Mutations in a minibinder against a halobacterial output domain-containing protein

The target is a halobacterial output domain-containing protein from Halobacteriales.

Target sequence: MGRTMIERICRALAAAEGKEPDELTVTLQEHVDADAIRLLAEHDSRSWSLMFELPEHTIEVAGEGSVVVDGTRQRISASER

Starting binder sequence: GKKKYVRKITNSLNLDGYSRTATINLISDDPNDPKKPEVAKPVFEDDSESPDISEEDRELAIALFFKLIRAFLKRYQ

In silico complex, binder last:
Amino acid sequence: MGRTMIERICRALAAAEGKEPDELTVTLQEHVDADAIRLLAEHDSRSWSLMFELPEHTIEVAGEGSVVVDGTRQRISASER
Amino acid sequence: GKKKYVRKITNSLNLDGYSRTATINLISDDPNDPKKPEVAKPVFEDDSESPDISEEDRELAIALFFKLIRAFLKRYQ
């Protein structure tokens, strides 16, 4: 099962806050157009990047799948200690 | 005089070397107040000498960026 781009951004944001994704208080869909994010993720070229602002964070996301929160790339791993 | 605080917000999209950027100034009396700041008219810029992006992809970038900026600004309505 693959993750959507919105799910990747949420997990990166949670990692930056030291939280689990279900502990986030921000609702991403209130701040970004989820359809626009989906269409970017489905674009046949991975040569894109988007920078946008949340109330307390700056998010950069790239077509290769990397997510940067406030200038720090977030690694998303279930086995990370 | 009453002091005003300005926050400059930058949102940007790069698609295949074509970029669009919006600069949005939020003006308020209290930088810590999450309520409704005054939102100055956004300043939009694009790369007018972009690489050989197809017209279809250029139109896509413009349409998607507009949707993203509209969603961003809705927060301040």

All structures and outcomes here are computed predictions, and none has been measured.

The first mutant of the binder carries I9N, S12V and R75N. On its first strand, I9 rests against target E53 and S12 pairs with the backbone of target M51, while R75 on its helix hydrogen-bonds to target H31 and E53. Computed binding goes down, so the starting design remains the baseline. V12 keeps the strand pairing and N9 trades packing for a hydrogen bond, but N75 reaches only target E30, and binder K67 loses its salt bridge to target D33. Weaker anchoring of the helix may be the cause.

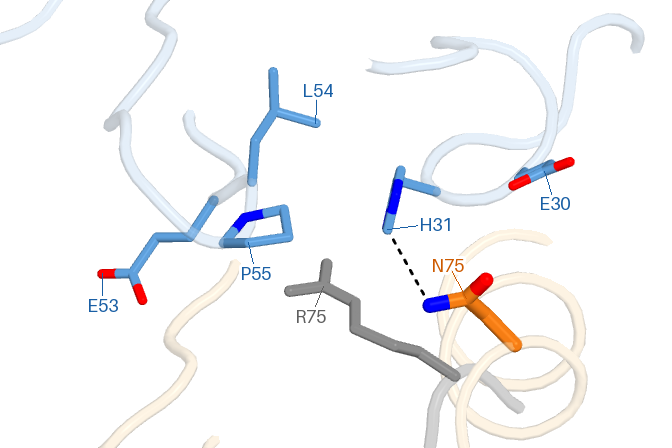
R75N is shown near target E30, H31 and E53, with the old side chain gray, the new one orange and target residues blue. Here and below, any dashes link polar atoms that lie close in one sampled model; the description keeps to bonds found in a majority of the models.

Next come I9L, L15M, K67R and F72V. I9 touches target E53, L15 lies against target H43 and W48, K67 pairs with target D33, and F72 grazes target H31 and E53. The set is predicted to be beneficial and becomes the baseline. The new side chains keep much the same partners, while binder T10 gains a hydrogen bond to target E53 and binder S12 settles against target M51. The strand may fit better, though no single mutation can be credited.

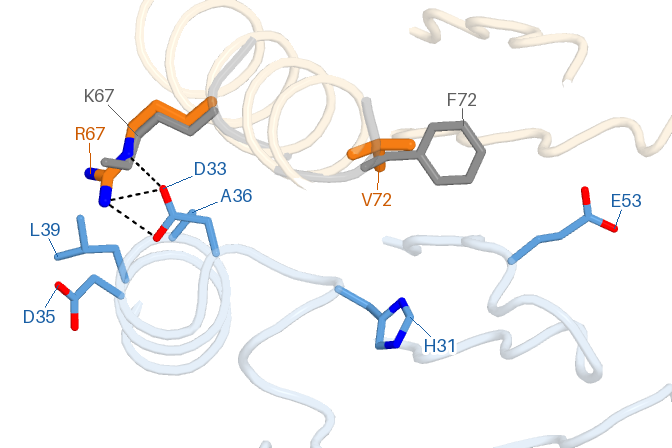
K67R and F72V are shown with target H31, D33, A36 and E53.

R7K, L9I, L60E and R67A alter residues that meet target P55 (faintly), E53, H43 and D33, respectively. Computed binding drops sharply. E60 adds a hydrogen bond to target H43, but I9 nearly loses contact and A67 cannot form the salt bridge, losses that probably outweigh the gain.

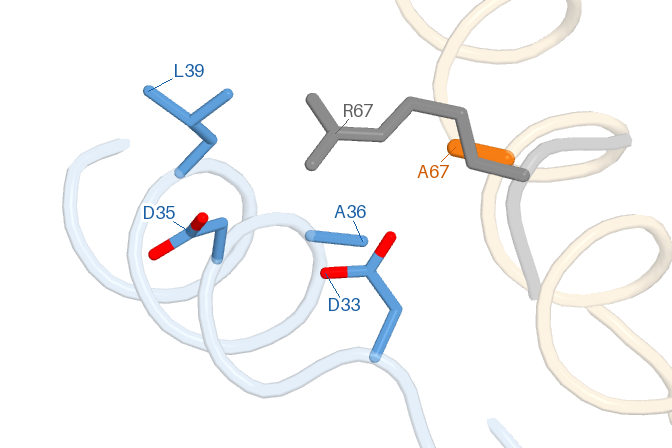
R67A is shown with target D33, D35 and A36.

Another mutant combines R7Q, P34L and R75K. R7 only brushes target P55, P34 is in a loop without lasting contact, and R75 leans on target E30 and H31. This is a better predicted binder, and all three mutations enter the baseline. Q7 hydrogen-bonds to the backbone of target P55, K75 forms a salt bridge with target E30, and binder Y76 now meets target H31. Added polar contacts on both strand and helix may explain the gain.

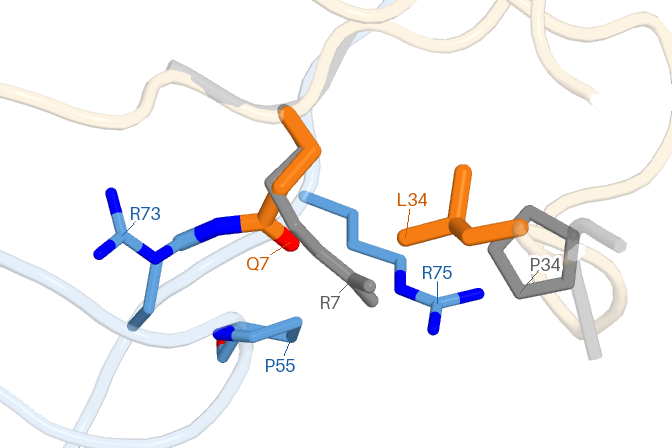
R7Q and P34L are shown with target P55, R73 and R75, the old binder being laid onto the new pose.

Of the residues changed by K3S, Y5F, S12V and A71L, S12 pairs with target M51, A71 sits against target V32 and D33, and the others make no regular contact. The combination is predicted to be strongly deleterious. No reliable binding arrangement emerges, so new contacts are unknown, but leucine may be too large for the space alanine fills.

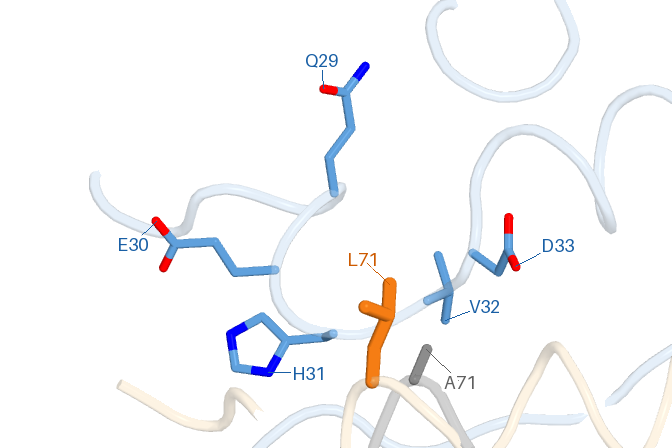
A71L is shown with target H31, V32 and D33.

M15L, I27V and L64I each exchange one hydrophobic residue for another. M15 touches target H43 and W48, I27 has no stable target partner, and L64 covers target A36, L39 and L40. The result is predicted to be neutral, and the baseline stands. L15 and I64 keep the same partners, suggesting that both sites accept these similarly sized nonpolar side chains.

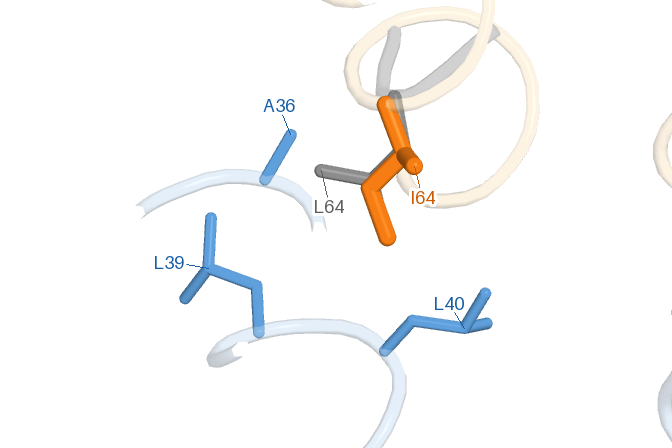
L64I is shown against target A36, L39 and L40.

N14Y, M15I and L64Q revisit those two sites and also change N14, which pairs with the backbone of target S49. The mutant is a much poorer predicted binder. Y14 and I15 retain their contacts, but Q64 leaves the hydrophobic patch, the binder shifts, and its T10 lets go of target E53. A polar amide is probably a poor match for that patch.

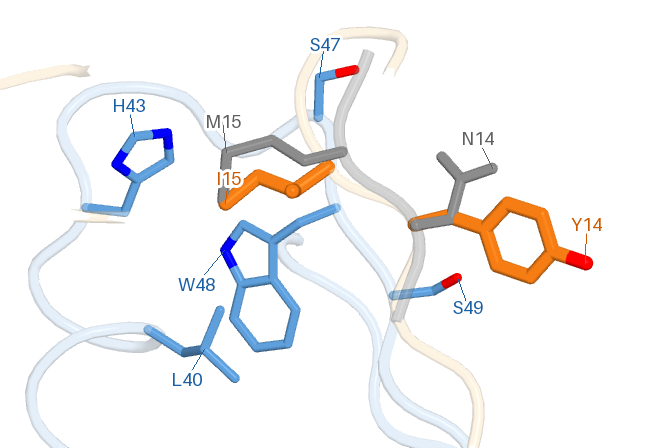
M15I and N14Y are shown with target H43, W48 and S49.

M15L is then combined with A71P and K75R. In the baseline, M15 lies on target H43 and W48, A71 adjoins target V32 and D33, and K75 bridges to target E30. Computed binding goes down. R75 keeps the bridge but loses its packing, and P71 touches target E30 through D33. Proline lacks the amide hydrogen that a helix uses, so distortion may offset its wider contact.

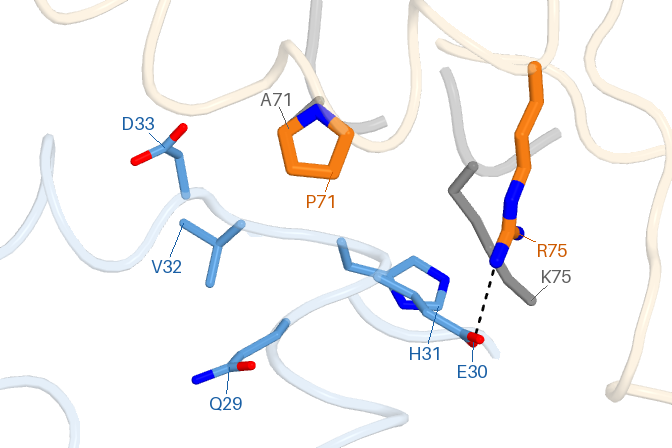
A71P and K75R are shown with target E30, H31, V32 and D33.

L9Q, L64F, R67Y and L68I follow. L9 lies along target E53 to P55, L64 and L68 cover the nonpolar surface around target A36, and R67 bridges to target D33. Computed binding goes far down. The binder cannot be placed with confidence, leaving its contacts unknown. Tyrosine has no charge to offer target D33, and two new aromatic rings may crowd the helix face.

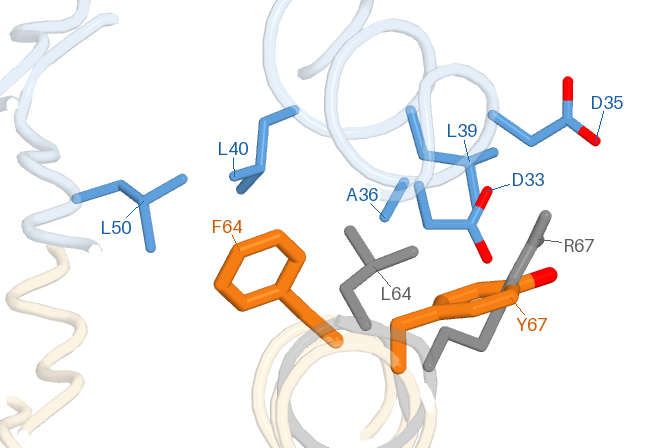
R67Y and L64F are shown with target D33, A36, L39 and L40.

F44K, A71P and K75R change two helix residues beside target E30 through D33, plus F44, which has no lasting target contact. Computed binding falls steeply. R75 still bridges to target E30 and K44 stays off the interface, so the contacts do not explain the size of the drop. Proline may again strain the helix, and losing F44 might disturb the binder's own fold.

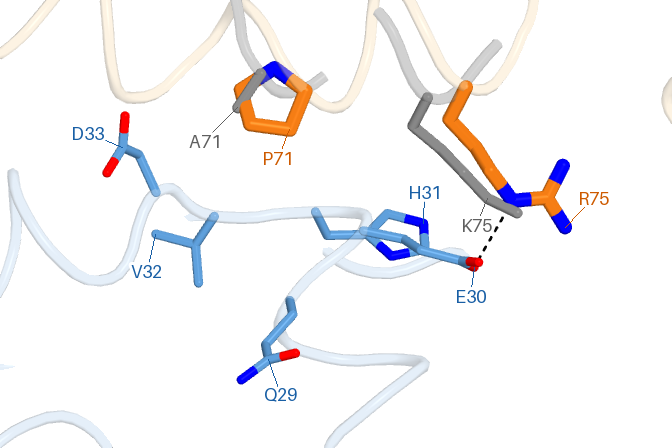
A71P and K75R are shown beside target Q29 through D33.

In the mutant with K3F, N11S, L13F and L64Q, the old K3 has no regular partner, N11 rests on target F52, L13 on target L40 and L50, and L64 on target A36, L39 and L40. The set is predicted to be highly deleterious, with no dependable model of the complex. Glutamine at 64 is again a suspect, and phenylalanine may overfill the site at 13.

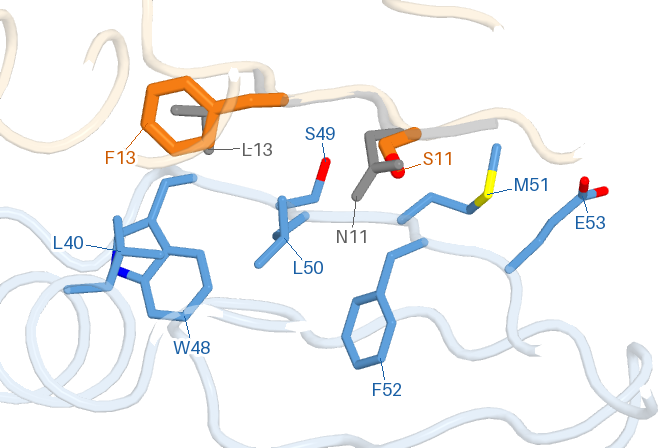
L13F and N11S are shown with target L40, L50 and F52.

K8E, L60I and R67H replace a lysine that skims target E53, a leucine against target H43 and the arginine paired with target D33. The result is a far poorer predicted binder, and its position on the target is uncertain. Histidine is short and mostly uncharged, so the salt bridge is probably lost, while E8 may be repelled by target E53.

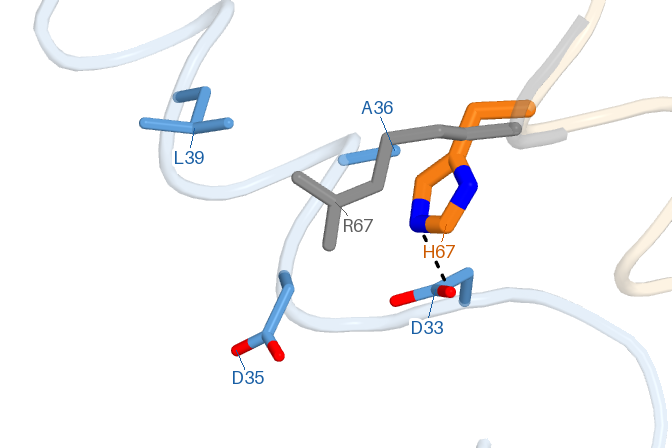
R67H is shown with target D33, D35 and A36.

T10F, M15H, L64W and R67N span strand and helix. T10 meets target M51 and hydrogen-bonds to target E53, M15 touches target H43 and W48, and L64 and R67 flank target A36. Computed binding goes down heavily, and no clear docking is found. Plausible causes include losing the threonine hydroxyl, the bulk of tryptophan and the missing charge at 67.

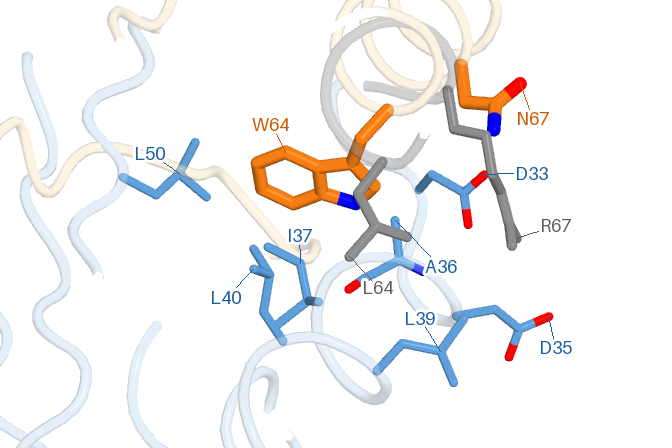
L64W and R67N are shown with target D33, A36, L39 and L40, the mutant being laid onto the baseline's pose.

With L9V, M15I and V72F, the residues replaced touch target E53 to P55, target H43 and W48, and (lightly) target H31. The mutations are predicted to be strongly deleterious together. F72 reaches target L54, but V9 keeps only target E53, I15 moves to target L40, and binder T10 loses its packing. The strand may seat less well with these beta-branched side chains.

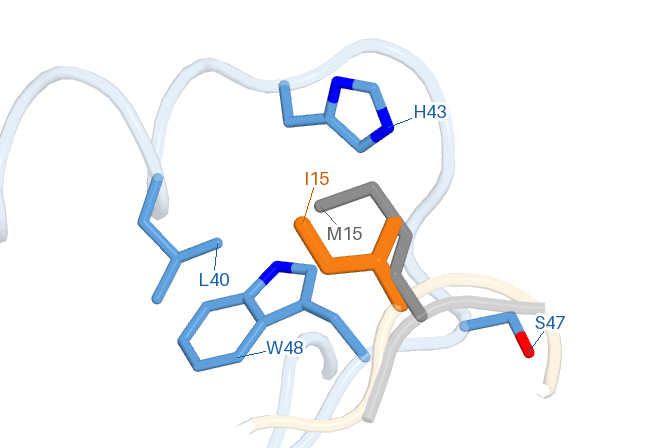
M15I is shown with target L40, H43 and W48.

Q7E, N11I, L64M and R67N are made together. Q7 hydrogen-bonds to target P55, N11 lies on target F52, L64 fills the hydrophobic patch, and R67 pairs with target D33. This is a much poorer predicted binder. M64 still covers the patch, but E7, I11 and N67 make only glancing contact, so the loss probably comes from those three sites.

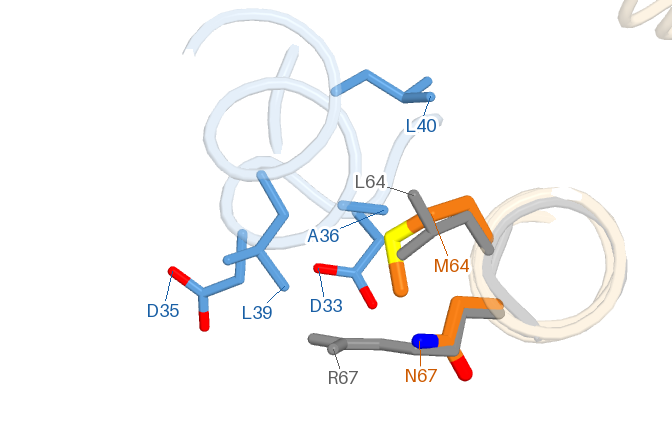
L64M and R67N are shown with target D33, A36, L39 and L40.

L13A, D30E, L64F and Y76N affect two leucines that share target L40, a loop residue without a stable partner, and the tyrosine hydrogen-bonded to target H31. Computed binding plunges, and the complex is too uncertain to read contacts from. Alanine may leave a cavity, phenylalanine may fit the patch badly, and asparagine may fall short of target H31.

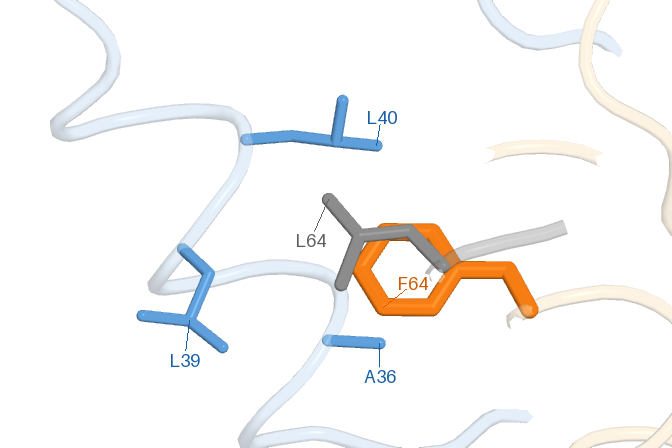
L64F is shown with target A36, L39 and L40, the mutant being laid onto the baseline's pose.

Another mutant carries Q7K, K8P, P31A and K75R. Q7 bonds to the backbone of target P55, K8 grazes target E53, P31 has no regular partner, and K75 bridges to target E30. The set is predicted to be neutral and is not carried forward. K7 and R75 reproduce the old contacts and P8 remains peripheral, which probably explains why little changes.

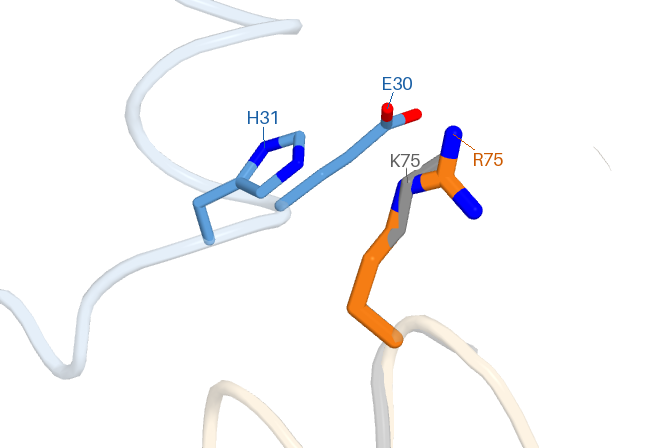
K75R is shown with target E30 and H31.

The best predicted binder overall is the starting design with R7Q, I9L, L15M, P34L, K67R, F72V and R75K.

Final binder sequence: GKKKYVQKLTNSLNMDGYSRTATINLISDDPNDLKKPEVAKPVFEDDSESPDISEEDRELAIALFFRLIRAVLKKYQ

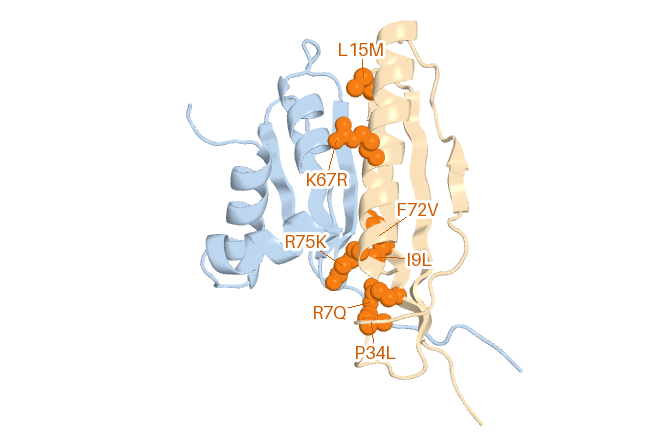
The final complex is shown with the target pale blue, the binder pale orange and side chains that differ from the start as orange spheres.

The predictions favor a binder whose residues 10 to 16 pair with the backbone of target S47 to E53, next to a helix that covers the target's nonpolar surface. On the strand they favor a hydrogen-bond donor at 7 for target P55, leucine at 9 and 13, threonine at 10, and methionine or leucine at 15 against target H43 and W48. On the helix they favor leucine or isoleucine at 64 for target A36, L39 and L40, leucine at 68, alanine at 71, and tyrosine at 76 for target H31. Long, positively charged side chains at 67 and 75 complement target D33 and E30.

Because mutations came in groups, each preference is an inference. With that caution, the predictions argue against removing the charge at 67, putting glutamine or an aromatic ring at 64, leucine or proline at 71, or isoleucine at 15, and changing the size of the side chain at 13.